Mutational analysis of a nanobody against a PemK/MazF family toxin

The target is a type II toxin-antitoxin system PemK/MazF family toxin from Actinomycetes.

Target sequence: MRRGEVWDYRSISRTRRVLVVSAEALNTAGVPIIVDVTDIEPGSPALLLLAVGLGTELGGWARCRSISTGDPARFETLVGRASVEAMEQVDMALSAALSL

Starting nanobody (VHH), numbered sequentially along the chain: QVQLVESGGGLVQPGGSLRLSCAASGFSFSGNYRVTMGWFRQAPGQGLEAVAAIIVNDGDTYYADSVKGRFTISRDNSKNTLYLQMNSLRAEDTAVYYCAAAVRRYSEPYYQMSYWGQGTLVTVSS

Computed backbone of the complex, before any changes:
Amino acid sequence: MRRGEVWDYRSISRTRRVLVVSAEALNTAGVPIIVDVTDIEPGSPALLLLAVGLGTELGGWARCRSISTGDPARFETLVGRASVEAMEQVDMALSAALSL
Amino acid sequence: QVQLVESGGGLVQPGGSLRLSCAASGFSFSGNYRVTMGWFRQAPGQGLEAVAAIIVNDGDTYYADSVKGRFTISRDNSKNTLYLQMNSLRAEDTAVYYCAAAVRRYSEPYYQMSYWGQGTLVTVSS
């Protein structure tokens, strides 16, 4: 997996969609960092400013507040890749979510 | 081209007031757009903090706990301008304040563009 890729990811009880946000050094080392992708619009103004729309093809919104470590064995299907513009927005949203 | 231009920053004593403005161009606060706008701030050596936000279309608001009761976010749709009224200012409110916008068409709900201003400095010093 590479930064900007959107995958179907098998959690313990369900499949969910994730966006890879980690640097390639982490991805190559098998310790990717991911955020959730959801079709549910964020429910508040602050959350809307921190969400990044990825388009219908990629499954909706990157929830940049929902950060976790991915297990490489659970990445099942590559769905596509977020645009350069979307990843720039993800960078800003992550910075704001983490108070960087 | 979309632009967000902040103004109204400056030096003020504790307990004072300032009003920040963010003039938006390149999109409309009306019509086919769903627009969310807000203010973030960054103190020297600190990370970004969300201060206040508003969904322009329906008026729903958010305030950080640290500013509730002191700050008021508002907008003037006829001027495409967002405001932050800051009252009872404290030294810890010293920061660069950034205007931000999330803009999408209702017909394309998953395609949202984000824009950020260049910031305006607020200094609260006794």

All structures, and the effect of each mutation on binding, are computational predictions rather than measurements.

Trial 1. Y110G and S114N, both in CDR3 of the starting nanobody, together leave computed binding about the same. Y110 lies against target D39, G55, T56, G60 and W61 and forms main-chain hydrogen bonds with target L54 and G55, whereas glycine only grazes this patch. N114 keeps the serine's contact with target Q89 and adds hydrogen bonds to it and to the backbone of target L49 and A51. Gains and losses may cancel, and the starting design remains the parent sequence.

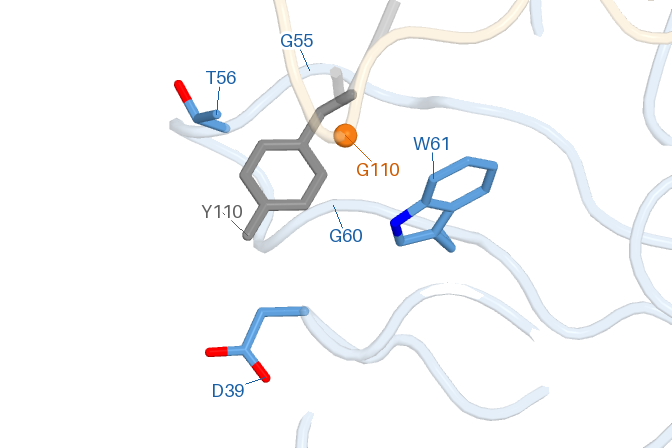
Y110G beside target D39, G55, T56, G60 and W61, with the old side chain in gray, the new residue in orange and target residues in blue. These views use one predicted model apiece and draw its polar contacts as dashes; the text follows the consensus of the predictions, so the two can differ.

Trial 2. A53F, in CDR2, is predicted to be severely damaging. The alanine methyl group rests against P45, in a target helix, and with phenylalanine in its place the nanobody cannot be positioned reliably. The ring probably needs more room than this close contact allows.

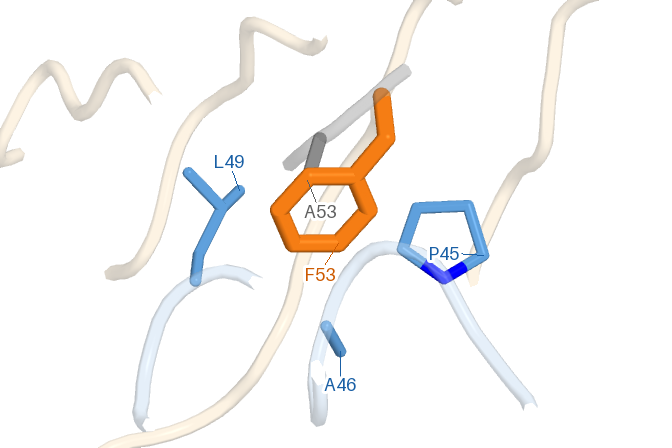
A53F with target P45, A46 and L49.

Trial 3. When R104G, Y110G and S114N are combined in CDR3, the modelled interaction gets stronger. G104 gives up the arginine's salt bridge to target E41 and its contact with target W61, but nanobody R34 now packs against E41 and nanobody P109 against W61. G110 retains the main-chain hydrogen bonds to target L54 and G55, while N114 bonds to target Q89 and the A51 backbone. Only R104G separates this variant from trial 1, so it makes the difference in this background, perhaps by letting the loop settle more easily. All three mutations enter the parent sequence.

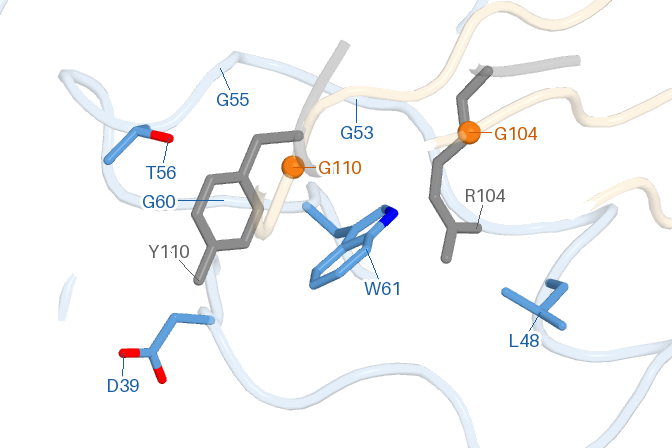
Y110G and R104G with target D39, L48, G53, G55, T56, G60 and W61.

Trial 4. With Y111S, in CDR3, computed binding goes down. Neither tyrosine nor serine makes lasting contact with the target, although nanobody A102 loses its contact with target L49. The ring may help shape the loop from within, and the parent sequence keeps it.

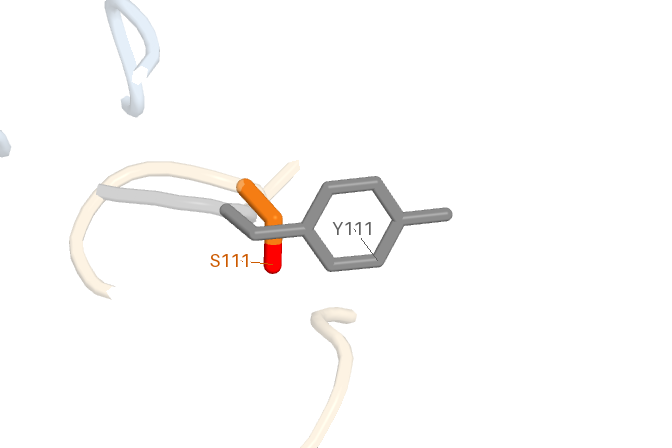
Y111S, with no target residue near enough to be shown.

Trial 5. A53Y makes the modelled interaction much weaker. In place of the close fit between this CDR2 alanine and target P45, there is no dependable bound arrangement. Tyrosine fails as phenylalanine does despite its polar hydroxyl, which points to bulk as the likely problem.

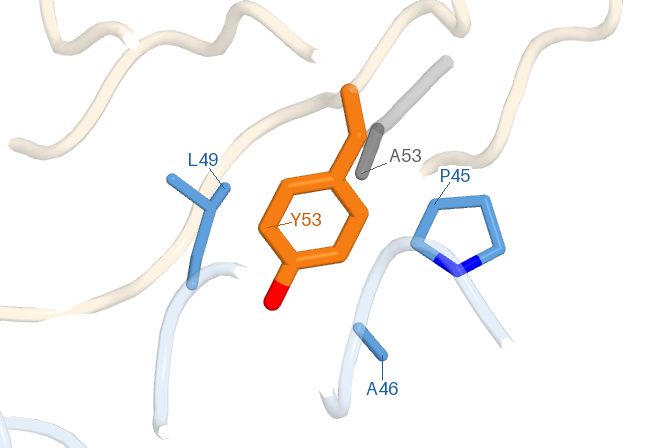
A53Y beside target P45, A46 and L49.

Trial 6. The CDR3 mutation Q112L sends computed binding sharply down. Q112 hydrogen-bonds to the backbone of target L48 and A51, and both bonds to and rests against target W61. Leucine is similar in size, but its side chain cannot form hydrogen bonds, and the model no longer settles on a clear complex. The amide appears to be an important anchor.

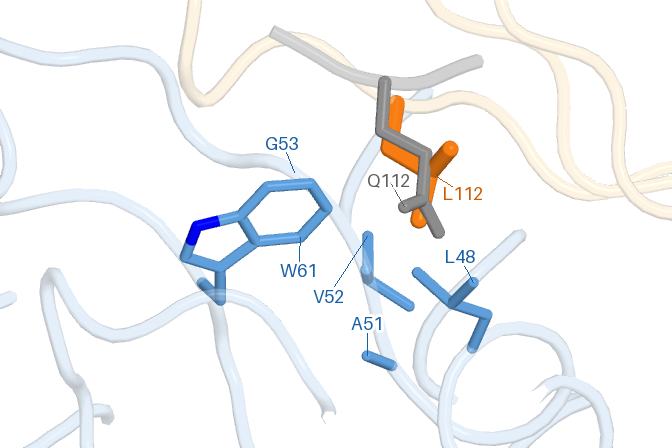
Q112L among target L48, A51, V52, G53 and W61.

Trial 7. Y62W in CDR2 is paired with A100V at the base of CDR3, and the modelled interface improves. Tryptophan lies against target A46 as tyrosine does, and valine, like alanine, only brushes target L49; nanobody A102 loses its packing against L49. A broader ring could cover A46 better, or valine could support the loop base, but the contributions cannot be separated. Both mutations are carried forward.

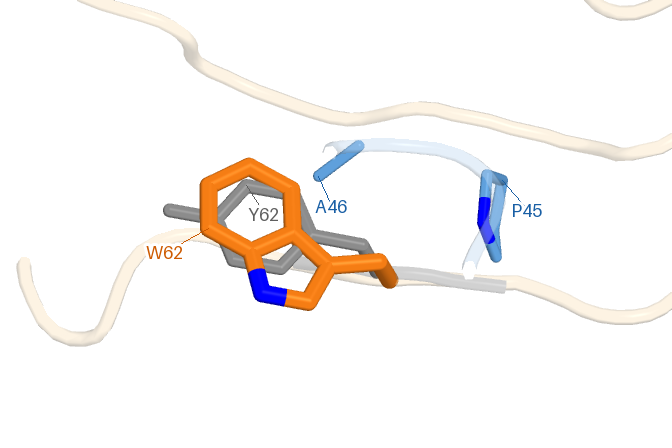
Y62W next to target P45 and A46.

Trial 8. R105Y, in CDR3, is predicted to be damaging. Neither residue engages the target consistently and no other contact changes, so the contacts do not explain the result. Arginine stays in the parent sequence.

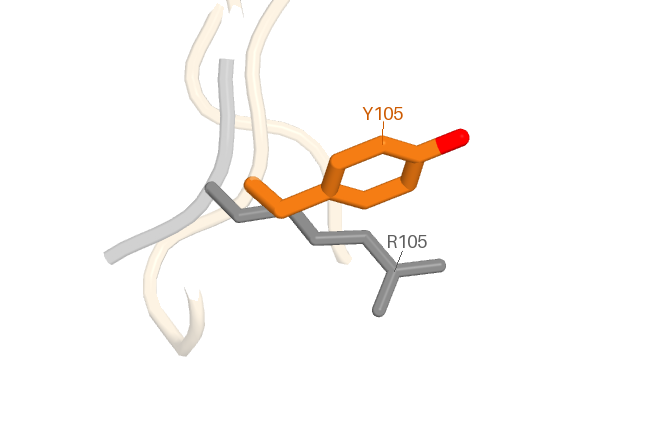
R105Y, which has no target residue within drawing distance.

Trial 9. With M113S and N114W in CDR3, the modelled interface deteriorates greatly. Position 113 stays at the fringe of target Q89. W114 spreads across target L49, L50, Q89, M92 and A93 and still bonds to the target A51 backbone, but the hydrogen bond to Q89 disappears. Nanobody P109 also loses its packing against target W61, Q112 its hydrogen bond to that residue, and F40 its contact with target L50. The indole may make its contacts at its neighbours' expense, although M113S could contribute.

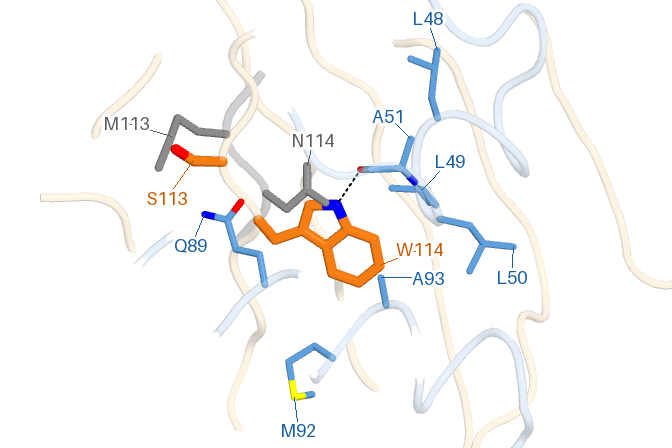
N114W and M113S with target L48, L49, L50, A51, Q89, M92 and A93.

Trial 10. G110Y and Y111G exchange adjacent CDR3 residues, and the modelled interaction gets weaker. Y110 again covers target D39, G55, T56, G60 and W61, while position 111 remains without stable target contact. Packing is lost between nanobody R34 and target E41, and between nanobody N114 and target Q89. Given trial 4, removal of the Y111 ring is a plausible cause, though this pair does not isolate it.

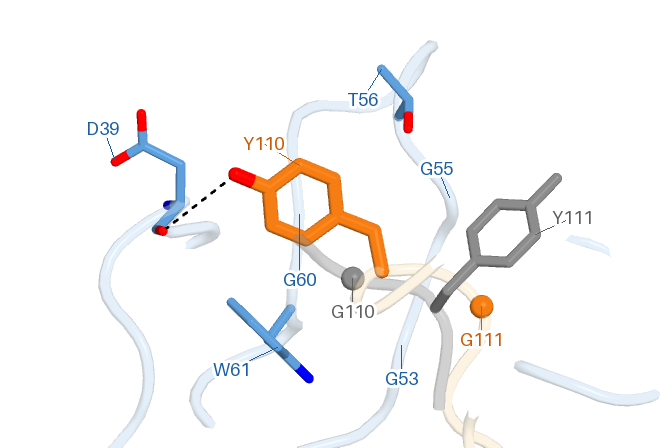
G110Y and Y111G near target D39, G53, G55, T56, G60 and W61.

Trial 11. T36F in CDR1, together with A102V and G110M in CDR3, is predicted to be highly damaging. T36 touches target P45, L48 and L49, whereas F36 reaches only L48. V102 gains firmer contact with target L49 and M110 fills the patch once covered by tyrosine, but nanobody Q112 loses its hydrogen bond to the target L48 backbone. Phenylalanine may fit poorly against the helix, although no single mutation can be blamed.

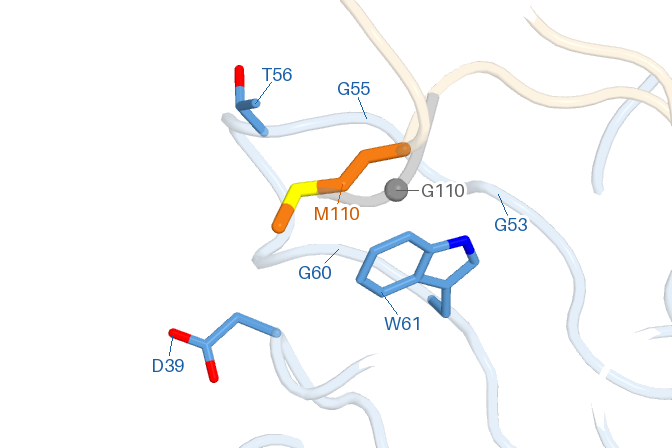
G110M with target D39, G53, G55, T56, G60 and W61.

Trial 12. On introducing A53W and T61V into CDR2, computed binding goes down steeply. In the parent sequence A53 sits against target P45 and T61 only skims it; the variant has no trustworthy placement. Crowding by tryptophan would match the other aromatic substitutions at position 53, leaving the effect of T61V unknown.

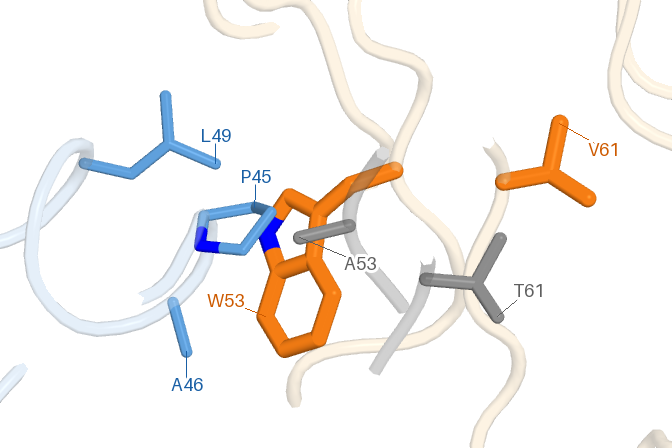
A53W and T61V beside target P45, A46 and L49.

Trial 13. V100L and N114R, both in CDR3, leave the modelled interaction far weaker. V100 lies at the edge of target L49, and N114 hydrogen-bonds to target A51 and Q89. The mutant complex is too uncertain for new contacts to be assigned. Either longer side chain could crowd this region, and arginine also brings a charge close to the target's leucines.

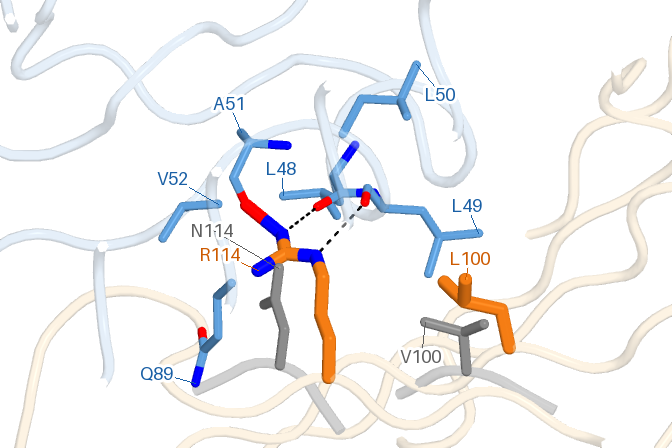
N114R and V100L with target L48, L49, L50, A51, V52 and Q89.

Trial 14. A53L in CDR2 and G110D in CDR3 are jointly predicted to be very damaging. The parent sequence meets target P45 through A53 and target L54 and G55 through the G110 backbone, but the variant finds no convincing binding orientation. Leucine may be another oversized replacement for A53, and aspartate may be repelled by target D39.

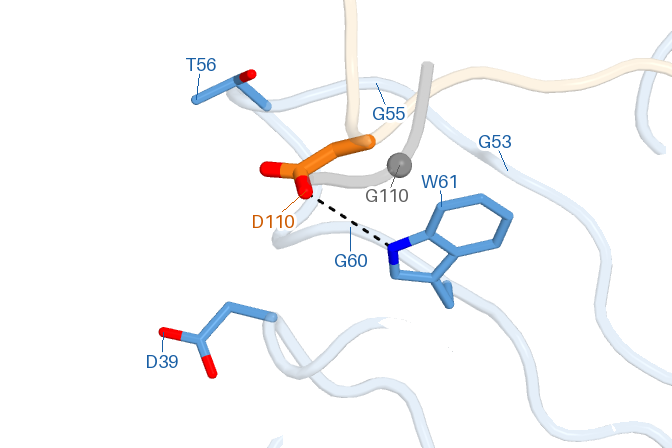
G110D near target D39, G53, G55, T56, G60 and W61.

Trial 15. With T36I in CDR1 and N114Y in CDR3, the modelled interface deteriorates severely. T36 normally fits against target P45, L48 and L49, and N114 bonds to target A51 and Q89; the replacements cannot be located with confidence. Both exchange a compact polar residue for a larger, more hydrophobic one, and either could disturb a tight fit.

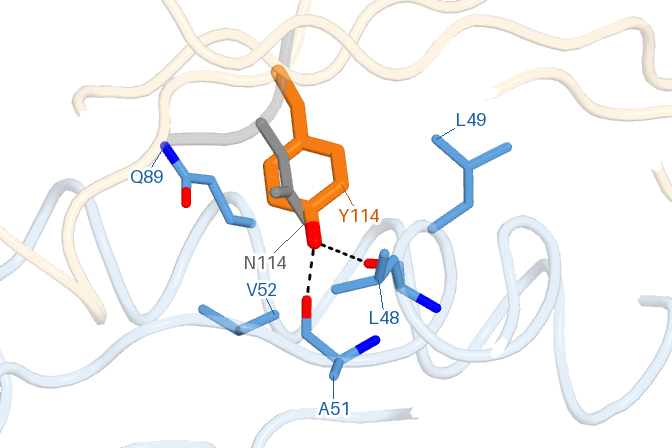
N114Y among target L48, L49, A51, V52 and Q89.

Trial 16. I54Y, in CDR2, causes a large drop in computed binding. Both residues make only marginal contact with target P45, yet nanobody N114 loses its packing against target Q89. This position usually faces into the antibody fold, so tyrosine may distort the binding surface indirectly.

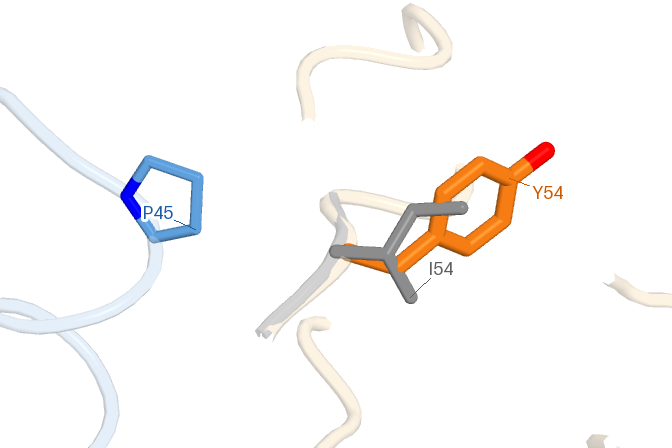
I54Y with target P45.

Trial 17. After A101Y, in CDR3, the modelled interaction gets much weaker. Alanine lightly touches target L49, while tyrosine makes no persistent target contact. Nanobody R34, D60 and V100 gain contacts with target L48, P45 and L49, respectively. These do not account for the loss, and may reflect a rearrangement forced by the ring.

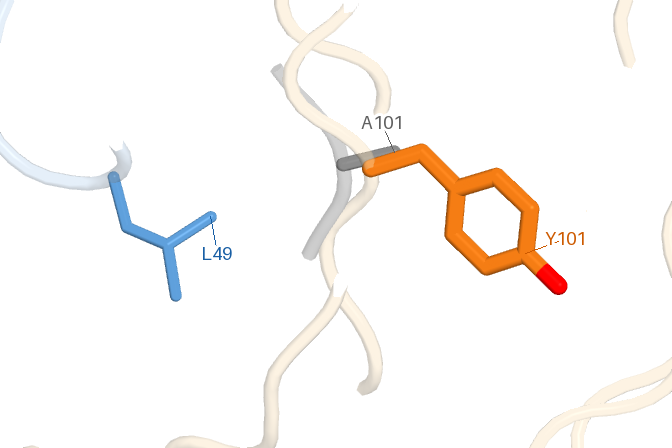
A101Y with target L49.

Trial 18. M113N, in CDR3, is predicted to be advantageous. Asparagine, like methionine, makes only glancing contact with target Q89, and the other contacts are unchanged, so they offer no explanation. A shorter polar residue may better suit the loop between Q112 and N114. The mutation is retained.

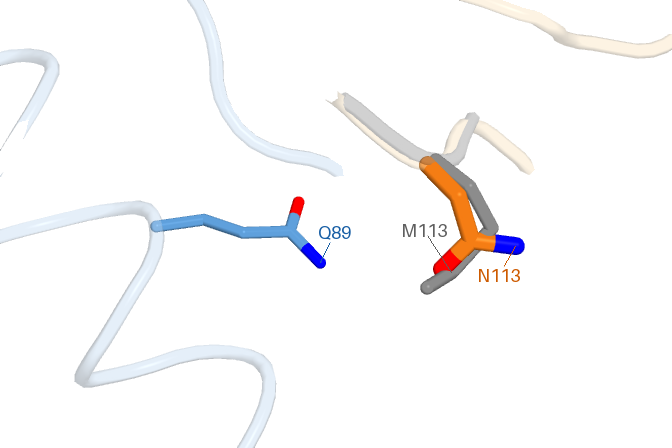
M113N beside target Q89.

The best design overall is that of trial 18, carrying Y62W, A100V, R104G, Y110G, M113N and S114N. Its computed binding is far stronger than that of the starting nanobody, and its interface is predicted with confidence.

Final sequence: QVQLVESGGGLVQPGGSLRLSCAASGFSFSGNYRVTMGWFRQAPGQGLEAVAAIIVNDGDTWYADSVKGRFTISRDNSKNTLYLQMNSLRAEDTAVYYCVAAVGRYSEPGYQNNYWGQGTLVTVSS

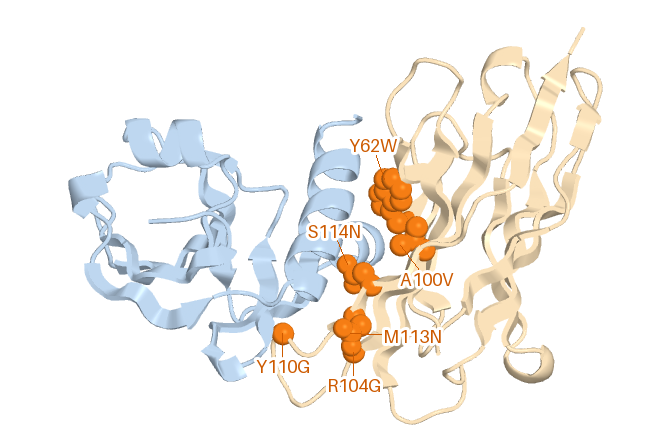
The whole final complex, with the target in pale blue, the nanobody in pale orange and side chains that differ from the start as orange spheres.

The predictions favor a binder that fits closely around the target's helical, hydrophobic stretch from P45 to L50. Small side chains at nanobody T36 and A53 meet this surface, supported by I55 and the aromatic F40 and W62. The hydrophobic framework residues F40, L48 and W116 together cover target M92, S95 and A96, while nanobody R34 supplies a positive charge for target E41.

In CDR3, the predictions favor well-placed hydrogen bonds over added bulk. The amides of Q112 and N114 engage the target backbone around A51, P109 and Q112 lie against target W61, and position 110 pairs with target L54 and G55 through its main chain, for which glycine suffices. In this setting, glycine is preferred at 104 and asparagine at 113.

The predictions disfavor large residues at position 53, leucine in place of Q112, and tyrosine at 54 or 101. Bulky residues at 36 and 114 also fare badly, although they are tested only alongside other mutations. R105 and Y111 are best kept, since replacing them lowers computed binding even though neither steadily touches the target.